Student: The target is an IS200/IS605 family transposase from Planctomycetia: MASTFTCLDYHVVFSTKYRKPSIQEALRQELYQYLGGIVRAEHGCLREIGGMPDHLHLLVGIPPTIAVSDAIRVFKTNSSKWVNERGDQIGKFQWQPGFAAFTVSVSQREVVSQYVRNQQEHHRQRSFQEEFLGLLKRHQIEYDPKYVFEQEHVG

The starting binder is: QEKKYTKKEFKKEFKRSMKIYEKAKKKGVPKEILEEMAFILLAMAEFIELIEGADEDEEFTVYITDLESIVQ

Computed backbone of the complex, before any changes:
């Protein structure tokens, strides 16, 4: 009847604290490689990684023997420790406490992979607020214009 | 905390989360905390985009930080 699904892939997103643009180009490559190592040590599979200076997207396989929140805590804790131990950052590097993770089916894998890979292009053309307002409009979600993000960015 | 949603249920959760954000901003919650909430909301909106083509009865497992816990 239904095909057997034996792989648990997740689209995981988390941000630097306060969306500080701390992940500069040179750090980015080393950080991505280091995260790959953490994922392998947790017996996962990092299928795609991408992001901007203020956030990351992972497309990652996580073993069913590990709670997703625990795996993400390990990814965040070990990577922030490593960044801070480098001694080349201005101030302390911190992830924000929150994250989002969503299951990704086998049929969605390539679509999500492309989305993750192309993060710089998605954000080059639109600011965070422009992208968010566009999403609200496309999905016909009502909002109070006074309380939309735009004023927060100026401040 | 893990929760399962259909597309419709997740859109409802997004709308609820937007109201929490609007209330927090009205109360004068610090900008830095509002930025953290805004990031979670964007991630939710992006997920809604990615699942737009899914069947109405398909369920998705979501692990997402509750905005009320951020503002408290």
């Amino acid at each position: 009847m239904a095909s057997t699904f034996t792989c648990l892939d997740y689209h995981v997103v988390f941000s630097t604290k306060y969306r500080k643009p701390s992940i500069q180009e040179a750090l980015r490559q080393e950080l991505y490689q280091y995260l790959g190592g953490i994922v392998r040590a947790e017996h996962g599979c990092l299928r795609e990684i991408g992001g901007m200076p203020d956030h990351l997207h992972l497309l990652v396989g996580i073993p069913p023997t590990i709670a997703v929140s625990d795996a993400i805590r390990v990814f965040k804790t070990n990577s922030s420790k490593w960044v801070n131990e480098r001694g080349d950052q201005i101030g302390k590097f911190q992830w924000q406490p929150g994250f989002a993770a969503f299951t990704v089916s086998v049929s969605q894998r390539e679509v999500v992979s492309q989305y993750v890979r192309n993060q710089q292009e998605h954000h080059r053309q639109r600011s965070f607020q422009e992208e968010f307002l566009g999403l609200l409009k496309r999905h016909q979600i009502e909002y109070d214009p006074k309380y939309v993000f735009e004023q927060e960015h100026v401040g | 905390q893990e929760k399962k949603y259909t597309k419709k249920e997740f859109k409802k959760e997004f709308k609820r989360s937007m109201k929490i954000y609007e209330k927090a901003k009205k109360k004068g919650v610090p900008k830095e905390i509002l930025e953290e909430m805004a990031f979670i909301l964007l991630a939710m909106a992006e997920f809604i985009e990615l699942i737009e083509g899914a069947d109405e009865d398909e369920e998705f497992t979501v692990y997402i930080t509750d905005l009320e816990s951020i503002v408290q």

Tutor: Every structure and binding outcome here comes from computation, not measurement.

Student: What does L42E do in the first step?

Tutor: It is predicted to boost binding, giving a new parent sequence. In the binder's second helix, Leu42 lay against target Phe128, Glu131 and Phe132. Glu42 keeps Phe128 and forms a salt bridge with target Arg19, suggesting that a polar side chain suits this partly charged site.

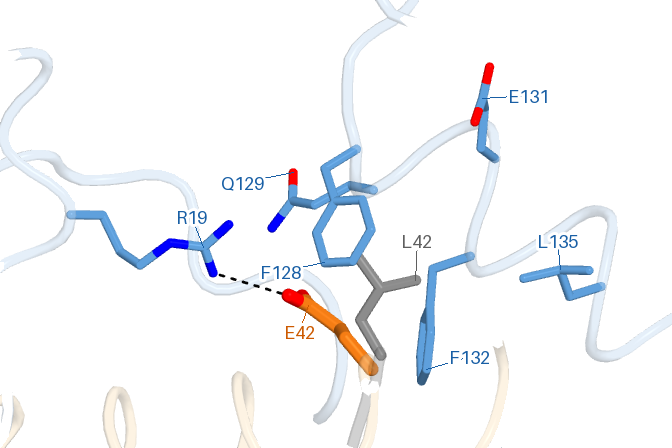
L42E is shown near target Arg19, Phe128 and Phe132, with the old side chain gray, the new one orange and target residues blue. Here and below, any dashes link polar atoms that lie close in one sampled model; the text counts only contacts that most of the models share.

Student: What about Y21V, E42D and E49H together?

Tutor: A large predicted loss, so all are dropped. Asp42 retains the salt bridge, and first-helix position 21 only grazes the target either way. In the second helix, His49 gives up glutamate's salt bridge to target Arg138, a plausible but unisolated cause.

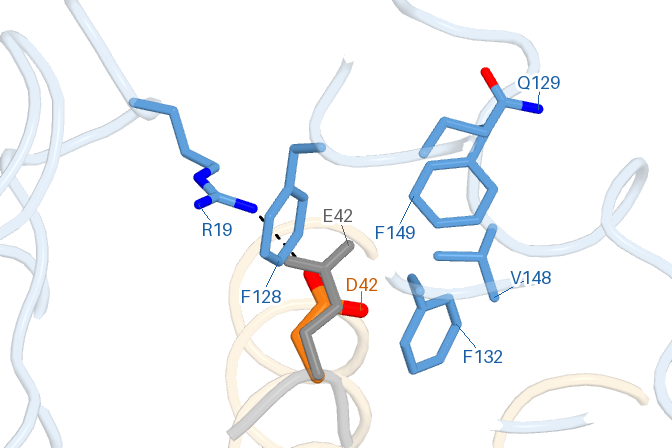
E42D is shown with target Arg19 and Phe128.

Student: And K25M, E36D and E42Q?

Tutor: Predicted binding is about level, and the parent sequence stays. The binder shifts. Met25 trades lysine's contacts with target Tyr147 and Glu150 for Tyr143, while Asp36 hydrogen-bonds to the backbone of target Tyr18. Gln42 replaces the salt bridge with a hydrogen bond to target Glu131. These changes may offset one another.

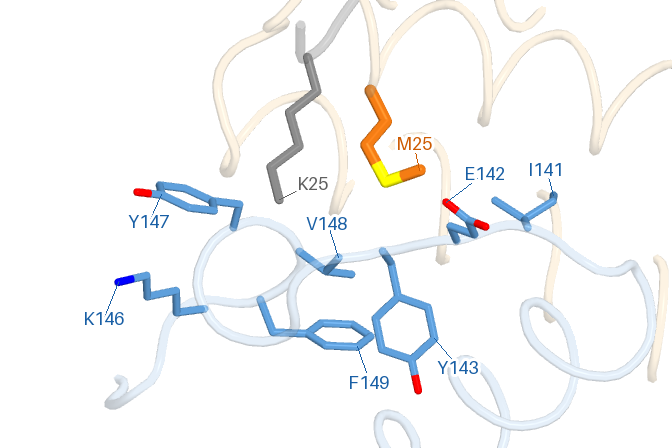
K25M is shown with target Tyr143 and Tyr147.

Student: How do K15L and F39L fare?

Tutor: They are predicted to diminish binding and are discarded. Position 15 still touches target Ile141. Phe39, in the second helix, spanned target Val13, Phe14, Ser15, Arg19 and His55, whereas leucine reaches only Phe14 and Ser15. The broad ring probably fills this site better, though both mutations could contribute.

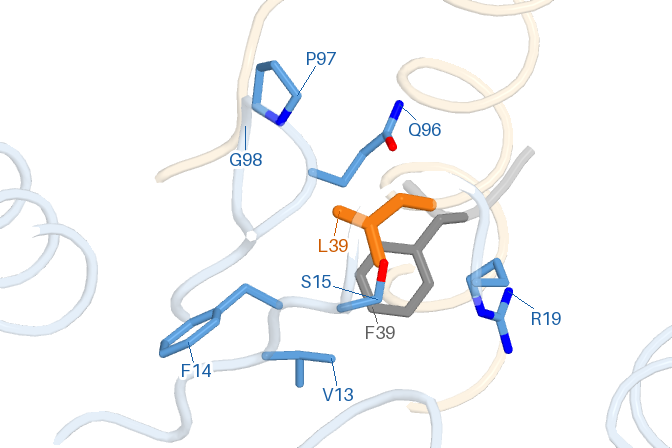
F39L is shown with target Val13, Phe14, Ser15 and Arg19.

Student: What happens with F47Y?

Tutor: It brings a predicted loss and is not kept. Both rings rest on target Phe102, and tyrosine adds a hydrogen bond to the backbone of target Thr103. That bond may not repay the cost of removing water from the hydroxyl. Binder Lys25 also loses its salt bridge.

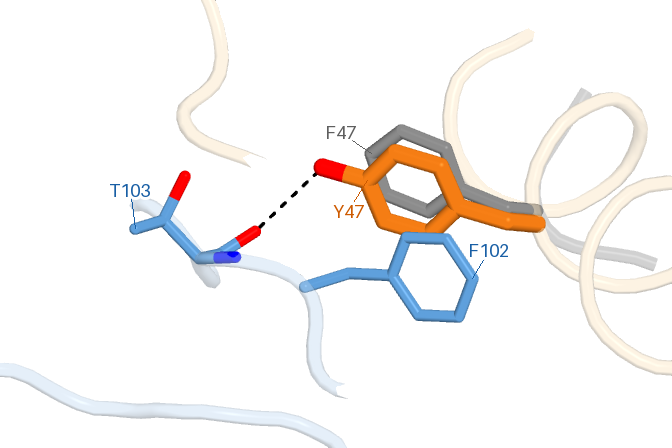
F47Y is shown with target Phe102 and Thr103.

Student: Suppose we combine E42M and I64W?

Tutor: Binding is predicted to diminish, so the parent sequence stands. Met42 covers more of the target's hydrophobic helical surface but cannot pair with Arg19. On the binder's second strand, Ile64 touched target Ala100 and Phe102, while bulky tryptophan keeps only Ala100. Either change could be responsible.

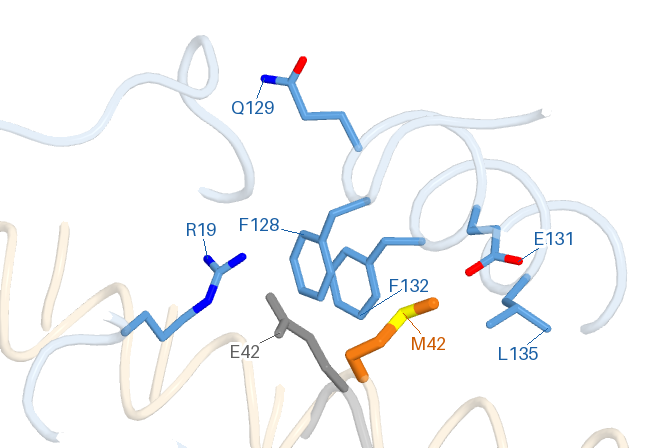
E42M is shown with target Arg19, Phe128, Phe132 and Leu135.

Student: And V62W?

Tutor: The predicted loss is large, and we keep valine. Val62 sits on that same strand, against target Phe102. With tryptophan, no reliable bound arrangement emerges, perhaps because there is too little room for its rings.

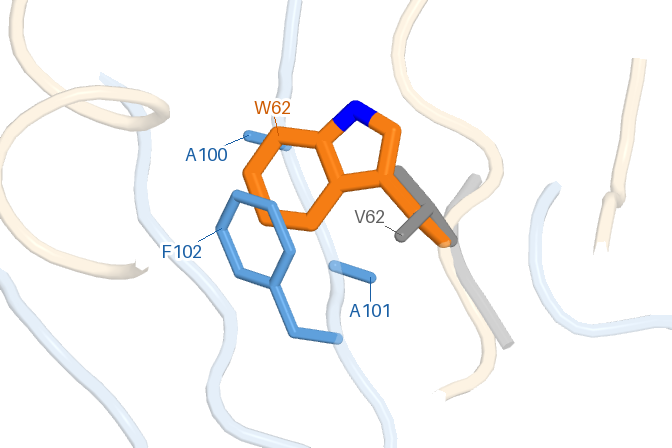
V62W is overlaid on the earlier design's pose, near target Ala100, Ala101 and Phe102.

Student: What does Y63E do?

Tutor: It gives a predicted gain and joins the parent sequence. Tyr63 touched target Tyr10 and Val68. Glu63 touches Val68 and Phe99, preserving the backbone pairing with target Ala101. Binder Glu2 now hydrogen-bonds to Tyr10, so removing the ring may make room for it.

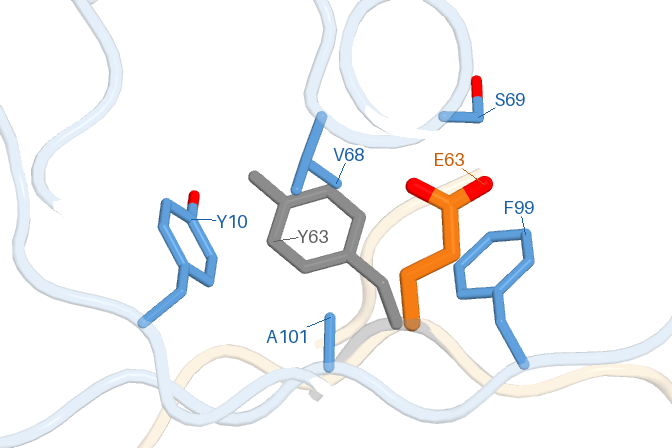
Y63E is shown with target Tyr10, Val68, Phe99 and Ala101.

Student: How about A38E with L50K?

Tutor: These are predicted to diminish binding sharply, and both are rejected. In the second helix, Ala38 brushed target Phe128, while Leu50 contacted target Tyr115 and Gln108. The variant cannot be placed with confidence. Charges may be unwelcome beside those aromatic rings, but the two effects cannot be separated.

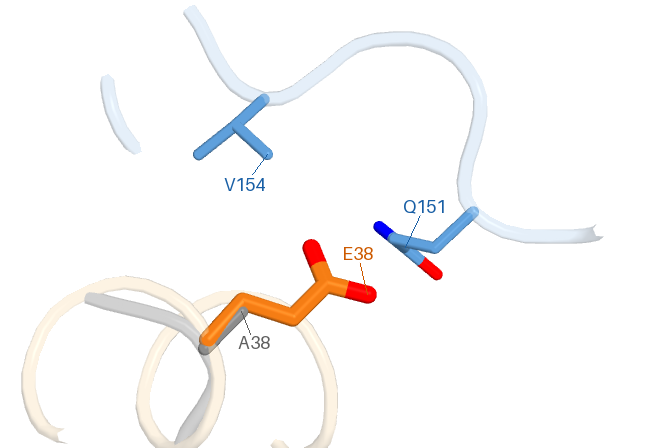
A38E is overlaid on the earlier design's pose, near target Gln151 and Val154.

Student: What if F47Y is paired with T61I?

Tutor: The result is a predicted loss, so neither stays. Tyr47 makes its extra hydrogen bond again, and Ile61, on the second strand, preserves threonine's backbone bonds to target Thr103. Since F47Y was unfavorable alone, this says little about isoleucine.

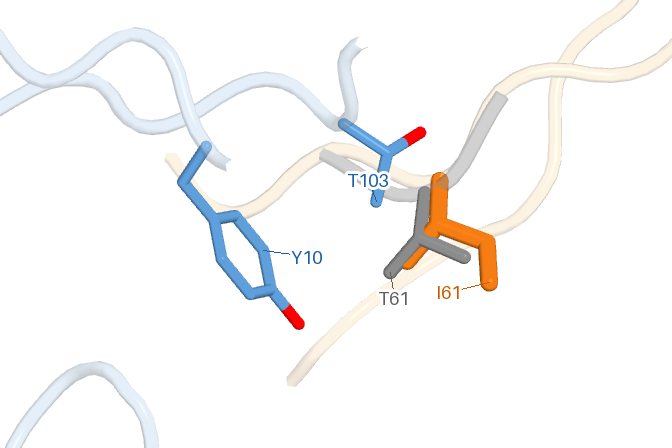
T61I is shown with target Tyr10 and Thr103.

Student: And E42M with T65Y?

Tutor: That pair is predicted to diminish binding and is set aside. Methionine again spreads over target Phe128, Glu131, Phe132 and Leu135. Glu42 has no salt bridge in this parent's model, so losing one cannot be the explanation. Just past the binder's strand, Tyr65 keeps the backbone pairing with target Phe99 but lacks threonine's additional hydrogen bond, which may matter.

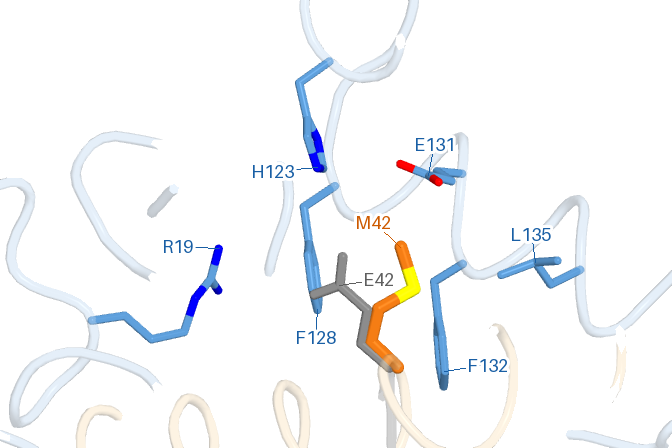
E42M is shown with target Phe128, Glu131, Phe132 and Leu135.

Student: What comes of K15E and I40T?

Tutor: A predicted loss, leaving the parent sequence as it is. Glu15 touches target Ile141 just as lysine did. In the second helix, Ile40 rested on target Phe99, but the smaller, polar threonine finds no lasting partner. That missing hydrophobic contact is a likely contributor, although the charge reversal could also count.

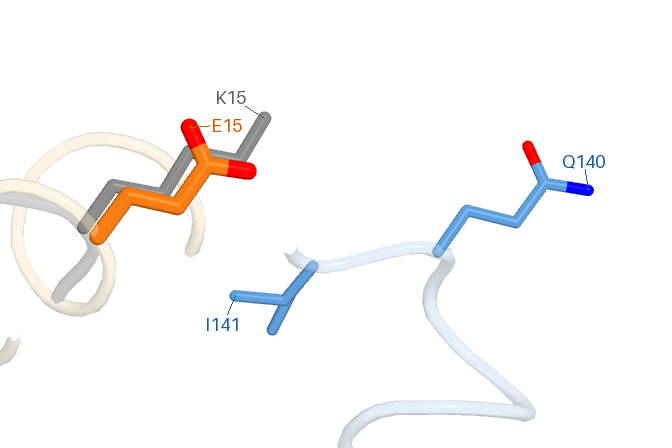
K15E is shown with target Gln140 and Ile141.

Student: Does Y21F change anything?

Tutor: Predicted binding is essentially unchanged, so tyrosine remains. Tyr21 only skims target Tyr147 and Gln151, and phenylalanine skims Tyr147. The hydroxyl appears to contribute little.

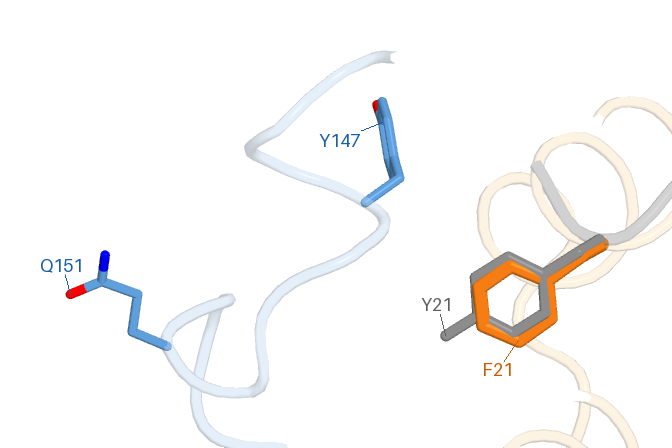
Y21F is shown with target Tyr147 and Gln151.

Student: What about A45V, T61S and I64V?

Tutor: Together they are predicted to boost binding, and all enter the parent sequence. Their partners stay the same: target Phe132 and Leu135 for position 45, Thr103 for 61, and Ala100 and Phe102 for 64. A slightly larger helix residue and trimmer strand residues may fit more snugly, but the contacts single out no cause.

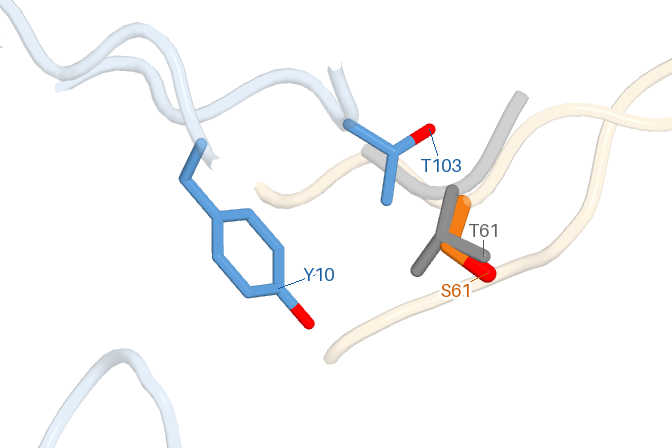
T61S is shown with target Tyr10 and Thr103.

Student: And E35A with E36D?

Tutor: They yield a predicted gain and are carried forward. Both lie early in the second helix. Glu35 touched target Arg19, while Ala35 also nestles against Tyr18 and Glu152, possibly easing repulsion from the latter. Asp36 keeps glutamate's hydrogen bond to the Tyr18 backbone and adds a backbone-mediated one with target Gln96. E36D also appeared in a neutral combination, so its own share is uncertain.

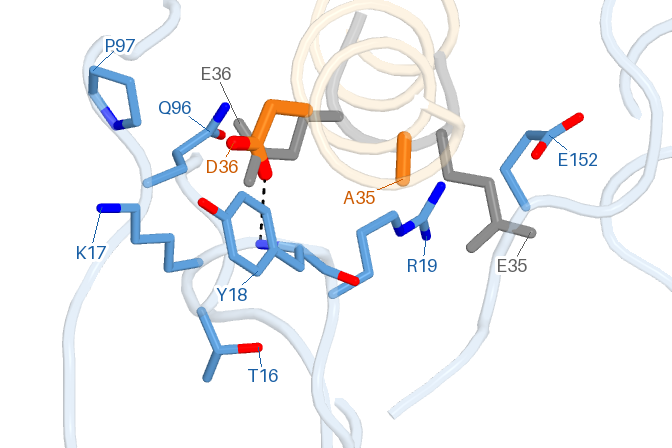
E35A and E36D are shown with target Tyr18, Arg19, Gln96 and Glu152.

Student: How do K15V, A43V and F47M fare?

Tutor: They produce a large predicted loss and are not adopted. Val15 has less contact with target Ile141 than lysine had. Val43 presses on target Val13, Ala100 and Phe102, which alanine scarcely reached, and Met47 replaces the ring against Phe102. Crowding or lost aromatic packing could be at fault.

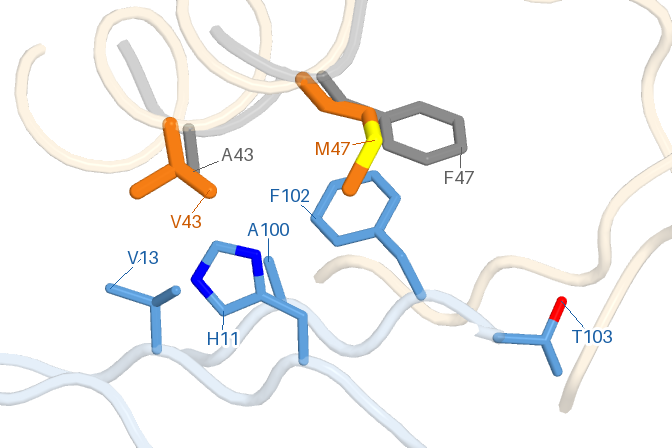
A43V and F47M are shown with target Val13, Ala100 and Phe102.

Student: What does I51D do?

Tutor: It is predicted to diminish binding, so isoleucine stays. Ile51, at the end of the second helix, lightly touched target Gln108, and aspartate holds no consistent contact. Neighboring Glu52 also loses target His139. So little direct contact hardly explains the result, and the helix end may be disturbed.

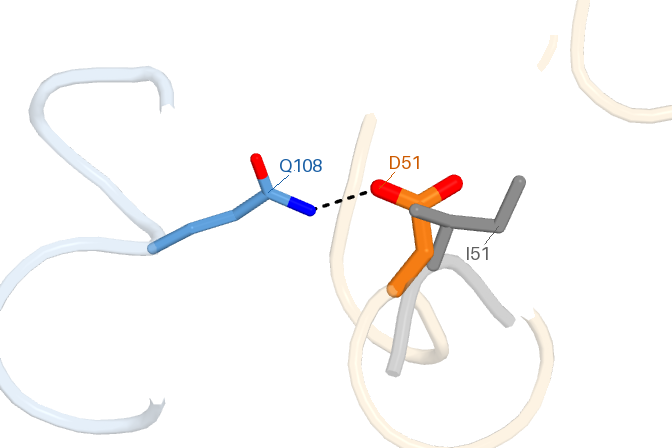
I51D is shown with target Gln108.

Student: Which design comes out best?

Tutor: The one combining E35A, E36D, L42E, A45V, T61S, Y63E and I64V, with a large predicted gain over the start and a confidently modelled interface: QEKKYTKKEFKKEFKRSMKIYEKAKKKGVPKEILADMAFILEAMVEFIELIEGADEDEEFSVEVTDLESIVQ

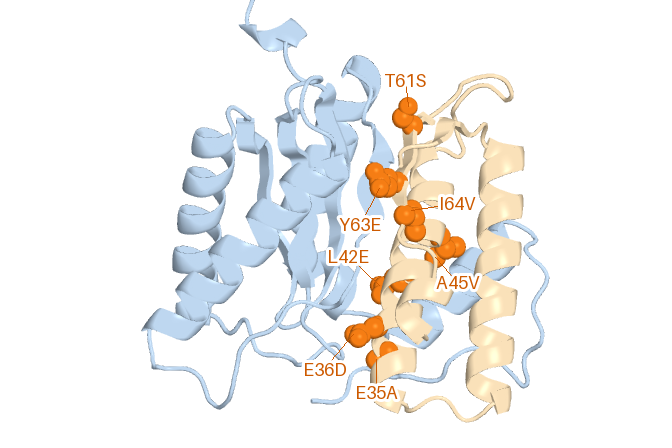
The whole final complex is shown with the target pale blue, the binder pale orange and side chains that differ from the start as orange spheres.

Student: So what does this target want from a binder?

Tutor: The predictions favor a strand at binder positions 61 to 65 that pairs through its backbone with target Phe99, Ala101 and Thr103. Compact side chains suit it, namely Ser61, Val62, Val64 and Thr65, with glutamate preferred to tyrosine at 63.

On the helices, they favor hydrophobic packing: Phe39 against target Val13 to Ser15, Ile40 on Phe99, Phe47 on Phe102, and Phe14, Leu41 and Val45 around Phe132. Polar partners accompany it, with Glu42 near target Arg19, Glu49 at Arg138, and Asp36 beside a small Ala35 at Tyr18.

They disfavor tryptophan at 62, tyrosine at 47 and aspartate at 51. On evidence from combined mutations only, they also discourage charges at 38 and 50, methionine at 42, tryptophan at 64 and smaller residues at 39 and 40.